# Side-chain swaps in a minibinder against an IS200-like transposase domain

A tyrosine on one helix of the target, a transposase IS200-like domain-containing protein from Bacillales, formed a ledge beneath the first helix of a 63-residue minibinder. The binder's long acidic loop ran past several target arginines, and its second helix lay across the target's strands. All structures and binding outcomes here came from computational prediction, and none was measured experimentally.

Target sequence: MARQRRRWHPDRFHHVIMRGNNRRNIYQHPADFSAFFRSLSYAYSKHPFSIVAYCVMSNHYHLLIRSPEVPLGKVMSYMNRYFSDYYRRKYEYTGFLYESRYYSDMITNSKGLLTVSRYIHRNPIETTIPMVSRMEQYAYSSFYYYKTAAPSPYPFLDLELLPASLPMKEQQTKHDYCLYCEEEKTKLTVENE

Starting binder: MSKEEELYRRLPRLTDRWLDSDSSGSDSGSDFDREFDDDDPDNSEQGRAFRQLRRFYRELNAQ

This is the structural model for those sequences.
Amino acid sequence: MARQRRRWHPDRFHHVIMRGNNRRNIYQHPADFSAFFRSLSYAYSKHPFSIVAYCVMSNHYHLLIRSPEVPLGKVMSYMNRYFSDYYRRKYEYTGFLYESRYYSDMITNSKGLLTVSRYIHRNPIETTIPMVSRMEQYAYSSFYYYKTAAPSPYPFLDLELLPASLPMKEQQTKHDYCLYCEEEKTKLTVENE
Amino acid sequence: MSKEEELYRRLPRLTDRWLDSDSSGSDSGSDFDREFDDDDPDNSEQGRAFRQLRRFYRELNAQ
């Protein structure tokens, strides 16, 4: 009997990574990114989910997502089908945009959630050639909404859970979360040696 | 080095290994709806990278 273990739990956040087929640069223009976020809204309209961190790169994306109603595969299917229809029409593309399998793993504690969220939010400044000089300058990262206090246009984006997960109870504001993500103590300490 | 520092340094490296790995040619099927899983018999570079990343998450969740 094959043991089909779900990498999905309705009450847990999961780190999801999807990449373009053969590392294709899928998201090329602002309209492509807008279509990606419309695909999230479409999937949300079918089965509400919660995202605490995201970063959409040219050839892959990261989500930190909890799907209480359906397995992640269903959410991913709605999203990627929507975006693929857009892409094929715009670029007259006939191949497959994404690899057929995405990466996913469950995160079961607050320290892990914070660690992964910091990694996701720092992606735009930690690529080999940094895309921007400050994390909030990257338009397609959720960090912008944590840092600027701008109202989120996305009903699926939860900006309260990560700050509340910080270990010091009197240091659990969005500002405190941003400082956590911005802290380079470990990197600066190593570099100064 | 703190445990948090060690985990943080490993996560980008393991993720990049998976992102940069070559998949098998057979993984070019439909618009996707599957995830990698523990029973994946995939011995490709991508399959090996997946298993390393899986082990990392087990450690992350155990802290």
């Amino acid at each position: 009997m094959a043991r089909q273990r779900r990498r999905w739990h309705p009450d847990r956040f999961h780190h999801v990574i999807m990449r373009g087929n053969n590392r294709r640069n899928i998201y090329q223009h602002p309209a492509d990114f807008s279509a990606f976020f419309r695909s999230l809204s479409y999937a949300y309209s079918k089965h509400p989910f919660s995202i605490v961190a995201y970063c959409v790169m040219s050839n892959h994306y990261h989500l930190l997502i909890r799907s209480p109603e359906v397995p992640l595969g269903k959410v991913m299917s709605y999203m990627n089908r929507y975006f693929s229809d857009y892409y094929r029409r715009k670029y007259e593309y006939t191949g497959f945009l994404y690899e057929s399998r995405y990466y996913s793993d469950m995160i079961t504690n607050s320290k892990g959630l914070l660690t992964v969220s910091r990694y996701i939010h720092r992606n735009p400044i930690e690529t080999t050639i940094p895309m921007v000089s400050r994390m909030e300058q990257y338009a397609y990262s959720s960090f912008y909404y944590y840092k600027t206090a701008a109202p989120s246009p996305y009903p699926f984006l939860d900006l309260e859970l990560l700050p509340a997960s910080l270990p010091m109870k009197e240091q659990q504001t969005k500002h405190d979360y941003c400082l956590y993500c911005e802290e380079e103590k470990t990197k600066l300490t190593v570099e100064n040696e | 080095m703190s445990k948090e520092e060690e985990l943080y340094r490993r996560l980008p490296r393991l993720t990049d290994r998976w992102l940069d790995s070559d998949s098998s040619g057979s993984d070019s099927g439909s618009d996707f709806d599957r995830e990698f899983d523990d029973d994946d018999p995939d011995n490709s570079e991508q399959g090996r990278a997946f298993r390393q990343l899986r082990r990392f998450y087990r450690e992350l969740n155990a802290q």

Each mutant was made from and compared with the current lead, initially the starting binder. Swapped residues belonged to the binder, and the partners they touched belonged to the target.

## D20N

Asp20, at the end of the first helix, hydrogen-bonded through its backbone to target Arg23. The swap to asparagine was predicted to be helpful and was carried forward. Asn20 made the same bond, so the contacts did not explain the gain.

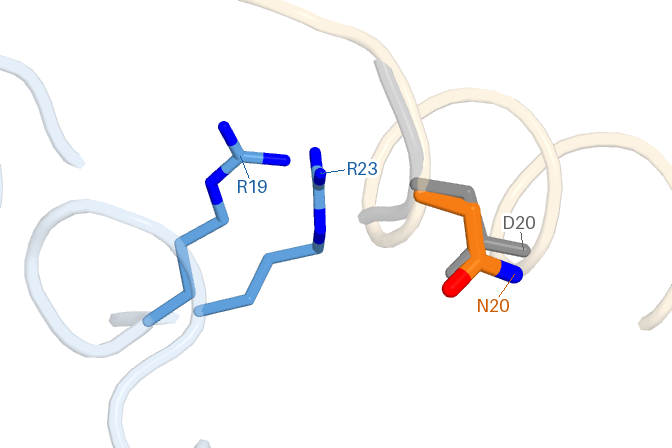
D20N beside target Arg19 and Arg23, with the old side chain gray, the new one orange and target residues blue. The close-ups each come from a single predicted structure, whose polar contacts are dashed; the text follows the consensus of the predictions, so the two can differ.

## F32S/E35A/Y57E

In the loop, Phe32 rested against target Ser77 and Asn80, and Glu35 paired with Arg7. Tyr57, in the second helix, hydrogen-bonded to His15 and lay among Tyr103, Asp105, Ile107 and Val116. The mutant was predicted to bind far worse and could not be placed reliably on the target. A charge in the largely nonpolar surroundings of position 57 may have been costly, although no swap was isolated.

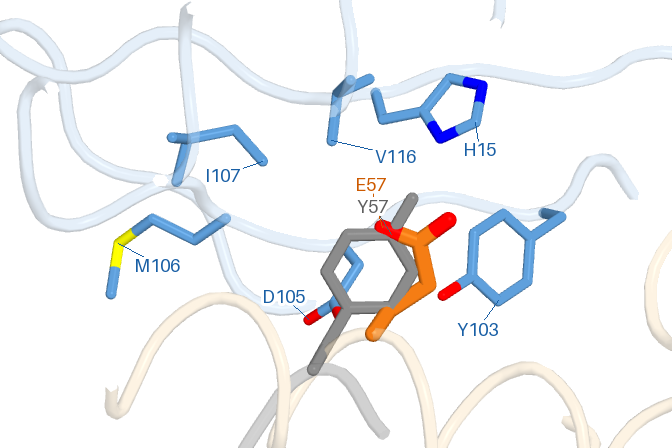
Y57E with target His15, Tyr103, Asp105, Ile107 and Val116.

## S30W/F32Y/F50I

Ser30 grazed target Phe96, Phe32 touched Ser77 and Asn80, and Phe50 in the second helix leaned on Tyr103. Together the swaps were predicted to make little difference, and they were not kept. Trp30 reached Arg88 and Phe96, Tyr32 settled near Met18 and bonded to the Tyr98 backbone, and Ile50 still met Tyr103. Added contact area evidently did not guarantee a gain.

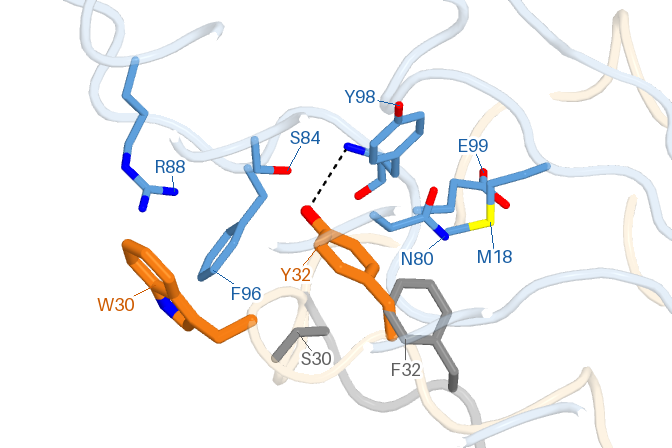
F32Y and S30W with target Met18, Asn80, Arg88, Phe96 and Tyr98.

## P12R

Pro12, within the first helix, sat against target Tyr119. With arginine there, the mutant was predicted to bind better and became the current lead. Arg12 retained that contact, hydrogen-bonded to Asn123 and the Tyr119 backbone, and formed a salt bridge with Glu126. These polar links probably contributed, and removing proline may also have steadied the helix.

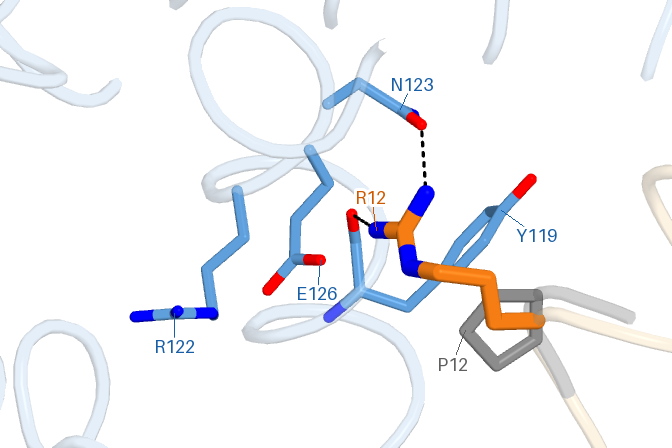
P12R with target Tyr119, Arg122, Asn123 and Glu126.

## Q46R

Gln46, in the second helix, hydrogen-bonded to target Glu99. Arginine was predicted to be harmless but no improvement, leaving the current lead in place. It formed a salt bridge with Glu99 but approached the like-charged Arg19, against which binder Trp18 and Leu19 no longer packed. These effects may have cancelled.

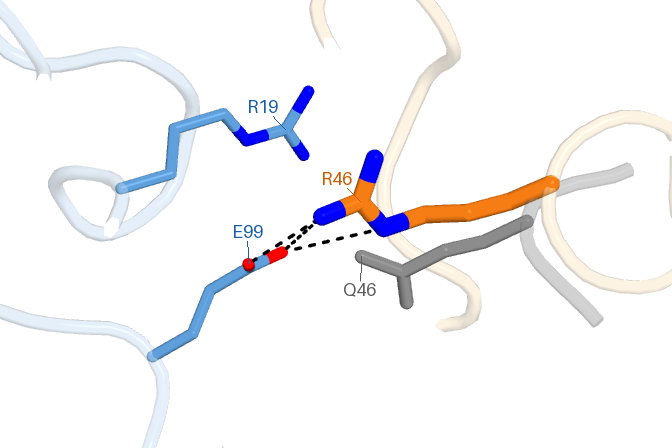
Q46R with target Arg19 and Glu99.

## N61L

Near the end of the second helix, Asn61 touched target Ile107 and hydrogen-bonded to Met106, Thr108 and Asn109. Leucine was predicted to be very harmful and was dropped. Only the Ile107 contact survived, suggesting that this position needed a side chain able to form hydrogen bonds.

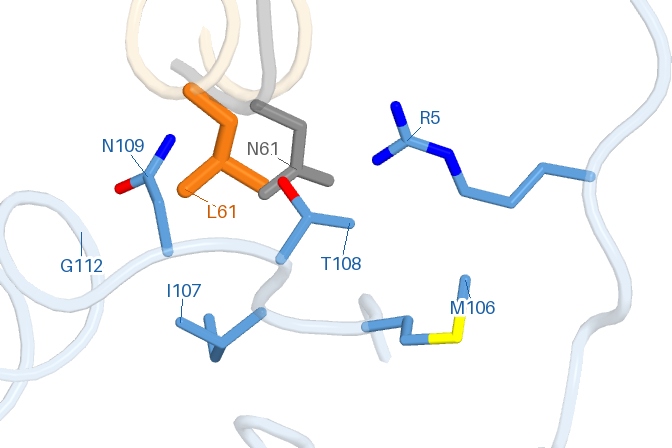
N61L with target Met106, Ile107, Thr108 and Asn109.

## S21A

Loop residue Ser21 used its backbone to bond with target Arg19 and Arg23. Predicted binding was essentially unchanged by alanine, and the current lead stood. Both bonds persisted, so the hydroxyl appeared dispensable.

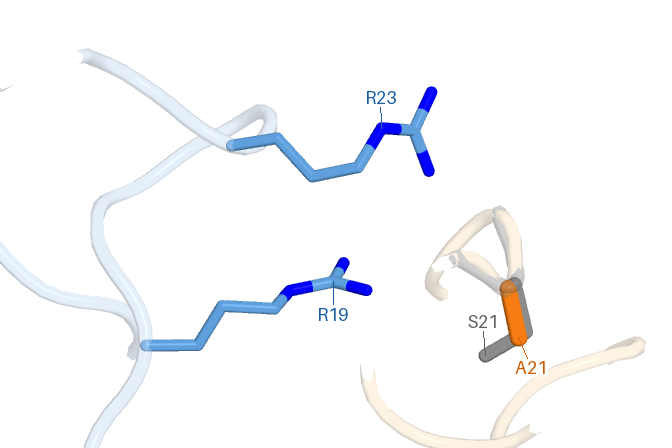
S21A with target Arg19 and Arg23.

## E35N

Glu35 lay against target Arg7, Tyr102 and Ser104. This swap was predicted to be neutral and was not retained. Asn35 instead bonded to the backbone of Gln4, Arg5 and Arg6, while binder Arg34 and Phe36 lost their backbone pairing with target Tyr102. The loop seemingly traded one attachment for another.

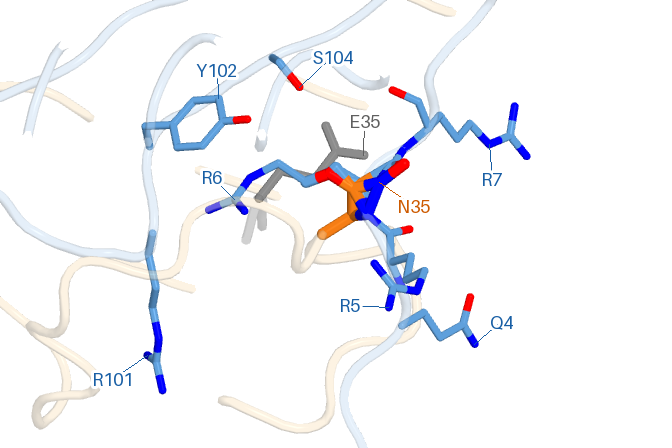
E35N with target Gln4, Arg5, Arg6, Arg7 and Tyr102.

## S21A/F32S/D33V

Ser21 made backbone bonds to target Arg19 and Arg23, Phe32 contacted Asn80, Arg81 and Tyr98, and Asp33 touched Gly73. The combination was predicted to be helpful, and all three swaps were carried forward. Ala21 kept its bonds, Ser32 hydrogen-bonded to Arg81, and Val33 nestled among Met18, Met76, Ser100 and Tyr102. Nearby, binder Ser30 paired with the target Tyr98 backbone, and binder Asp31 formed a salt bridge with Arg88. Valine's fit in a mostly nonpolar patch was a plausible cause, but it was not tested alone.

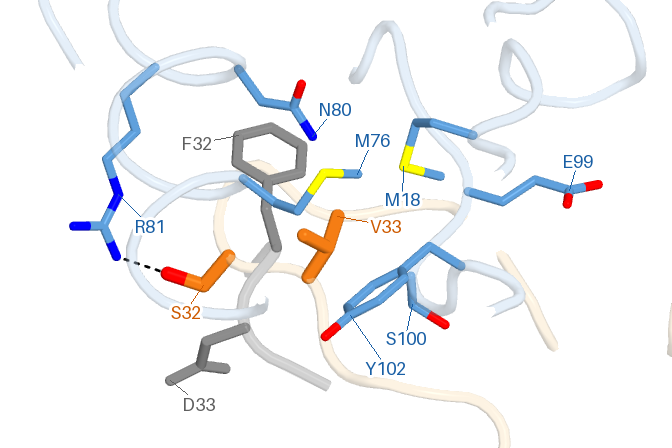
F32S and D33V with target Met18, Met76, Arg81, Ser100 and Tyr102.

## L11A/L19Y/Y57W

In the first helix, Leu11 covered target Thr115, Val116 and Tyr119, and Leu19 met Arg19 and His60. Binder Tyr57 bonded to His15 from its seat beside Tyr103 and Ile107. Much worse binding was predicted, and the mutant was set aside. Ala11 reached only Tyr119, Tyr19 turned to Asn59, and Trp57 lost the His15 bond and moved onto the patch Leu11 had covered. The altered sizes probably disturbed the fit of both helices.

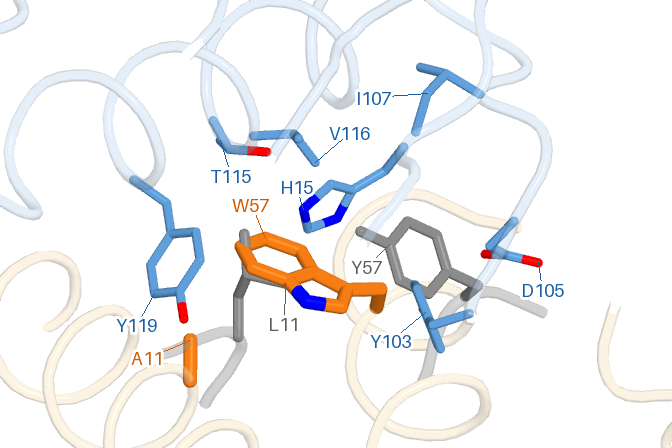
Y57W and L11A with target His15, Tyr103, Thr115, Val116 and Tyr119.

## Q46L

Gln46 still hydrogen-bonded to target Glu99 in the current lead. The leucine mutant was predicted to bind far worse, and no dependable bound arrangement emerged. Since arginine had been tolerated, the likely problem was the loss of a polar partner for Glu99.

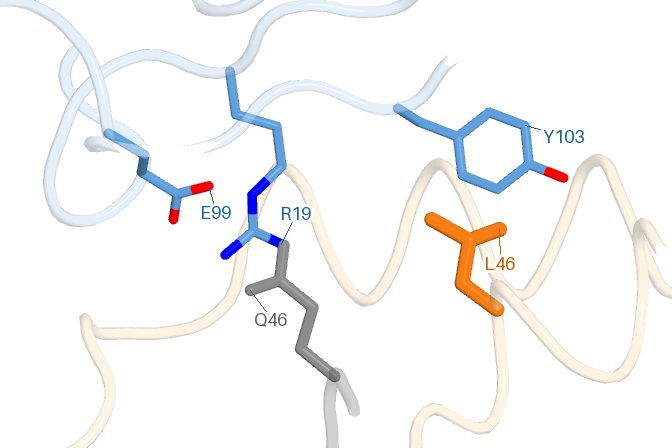
Q46L laid onto the earlier design's pose, with target Arg19, Glu99 and Tyr103.

## N61D

Asn61 hydrogen-bonded to target Thr108 and the Met106 backbone. Aspartate was predicted to be harmless, though it brought no gain and was not adopted. It lost the Met106 link but kept a bond to Thr108. Set beside the leucine result, this suggested that polar contact with Thr108 mattered most.

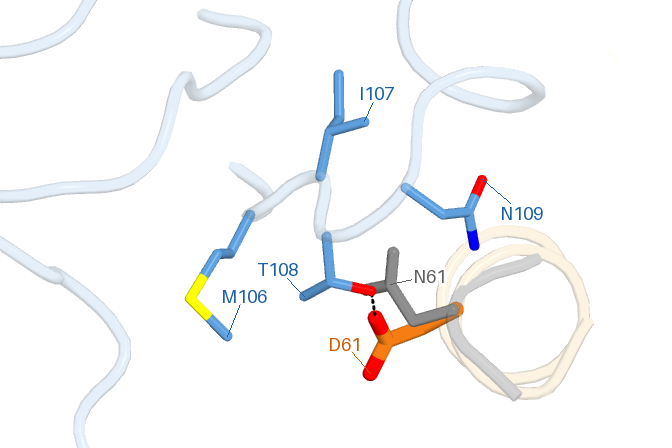
N61D with target Met106, Ile107, Thr108 and Asn109.

## D27V

Loop residue Asp27 bonded to target Ser100 while lying close to the like-charged Glu99. The mutant was predicted to bind about as well as the current lead, which was retained. Val27 found no lasting partner, so relief of repulsion may have offset the lost bonds.

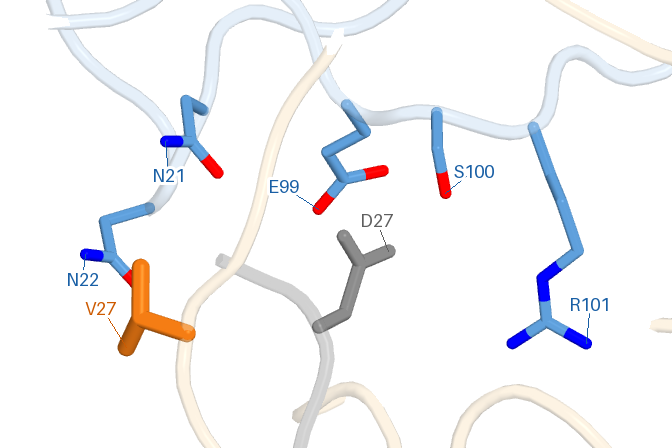
D27V with target Asn21, Glu99 and Ser100.

## D38W/Q46I/R54H

Asp38 in the loop brushed target Arg7, Gln46 bonded to Glu99, and Arg54 in the second helix formed a salt bridge with Asp105 beside Arg7. These swaps were predicted to be harmful and were discarded. Trp38 lay against Arg7 and Asp105, His54 hydrogen-bonded to Asp105, and Ile46 scarcely reached Glu99. Losing the Glu99 bond echoed Q46L, although the missing salt bridge could also have contributed.

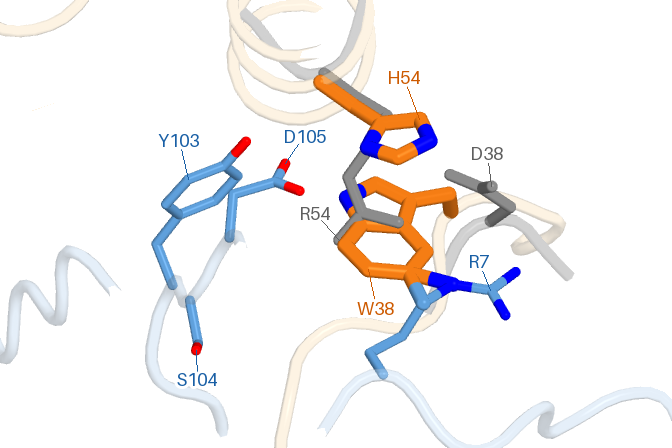
R54H and D38W with target Arg7, Tyr103, Ser104 and Asp105.

## T15Y/D27Y/R34W

Thr15 in the first helix touched target Tyr119, Asp27 bonded to Ser100, and Arg34 paired with the backbone of Ser100 and Tyr102. The prediction was for far worse binding, so none was kept. Tyr15 extended to His15, Ile17 and Tyr103, Tyr27 held Ser100 only through its own backbone, and Trp34 preserved the pairing. Binder Ser28 and Ser30 lost their bonds to target Asn21 and Tyr98. The added bulk may have displaced the loop, but no single swap could be blamed.

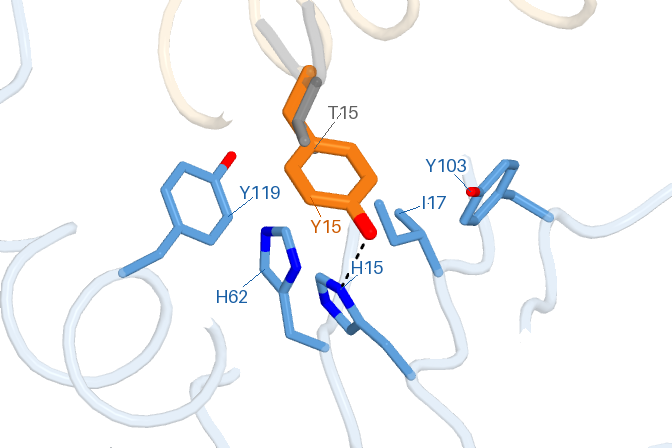
T15Y with target His15, Ile17, Tyr103 and Tyr119.

## R12W/S23W/E35F

Arg12 engaged target Tyr119, Asn123 and Glu126, Ser23 in the loop skimmed Arg19 and Glu99, and Glu35 paired with Arg7. This mutant was predicted to bind worse and did not replace the current lead. Trp12 touched the same neighbours without polar bonds, Trp23 met Arg101, and Phe35 rested on Arg6, Arg7 and Tyr102. Aromatic packing apparently failed to make up for the lost salt bridges.

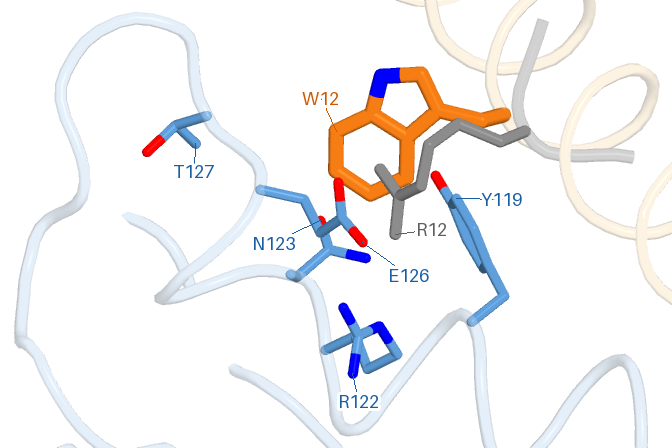
R12W with target Tyr119, Asn123 and Glu126.

## P12R/D20N/S21A/F32S/D33V

The best design in the series carried these five swaps. It was predicted to bind far better than the starting binder, with a confidently modelled interface.

Final binder: MSKEEELYRRLRRLTDRWLNADSSGSDSGSDSVREFDDDDPDNSEQGRAFRQLRRFYRELNAQ

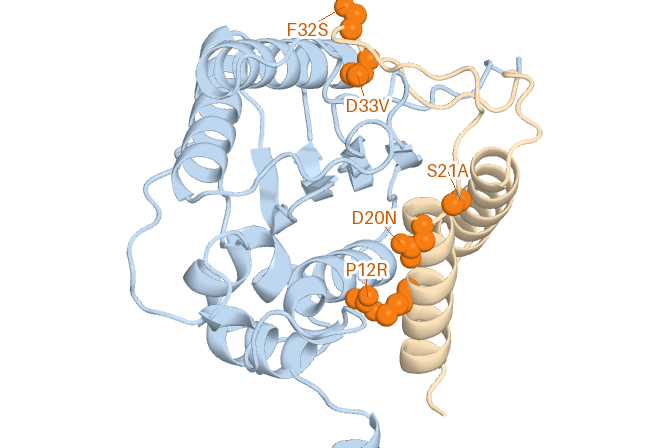
The final complex, with the target pale blue, the binder pale orange and side chains that differ from the start as orange spheres.

## What the predictions favored

In the binder's first helix, the predictions favored Tyr8, Leu11 and a compact Thr15 around target Tyr119, with arginine at position 12 reaching target Asn123 and Glu126. Binder Trp18 and Leu19 held target Arg19, and asparagine was preferred to aspartate at position 20.

The favored loop had a small polar residue at 32 and a nonpolar one at 33 facing target Met18 and Met76, a pair that arrived together. Its backbone paired with target Tyr98, Ser100 and Tyr102, and its acidic side chains met target arginines. Binder positions 21, 27 and 35 each tolerated a single swap.

In the second helix, the preferred side chains were a hydrogen-bond donor at 46 for target Glu99, tyrosine at 57 for target His15 and the adjoining nonpolar surface, and asparagine or aspartate at 61 for target Thr108. The clearest swaps to avoid were leucine at 46 or 61. Combinations that replaced binder Tyr57, or exchanged salt bridges and snug contacts for bulky aromatic rings, were also predicted to weaken binding.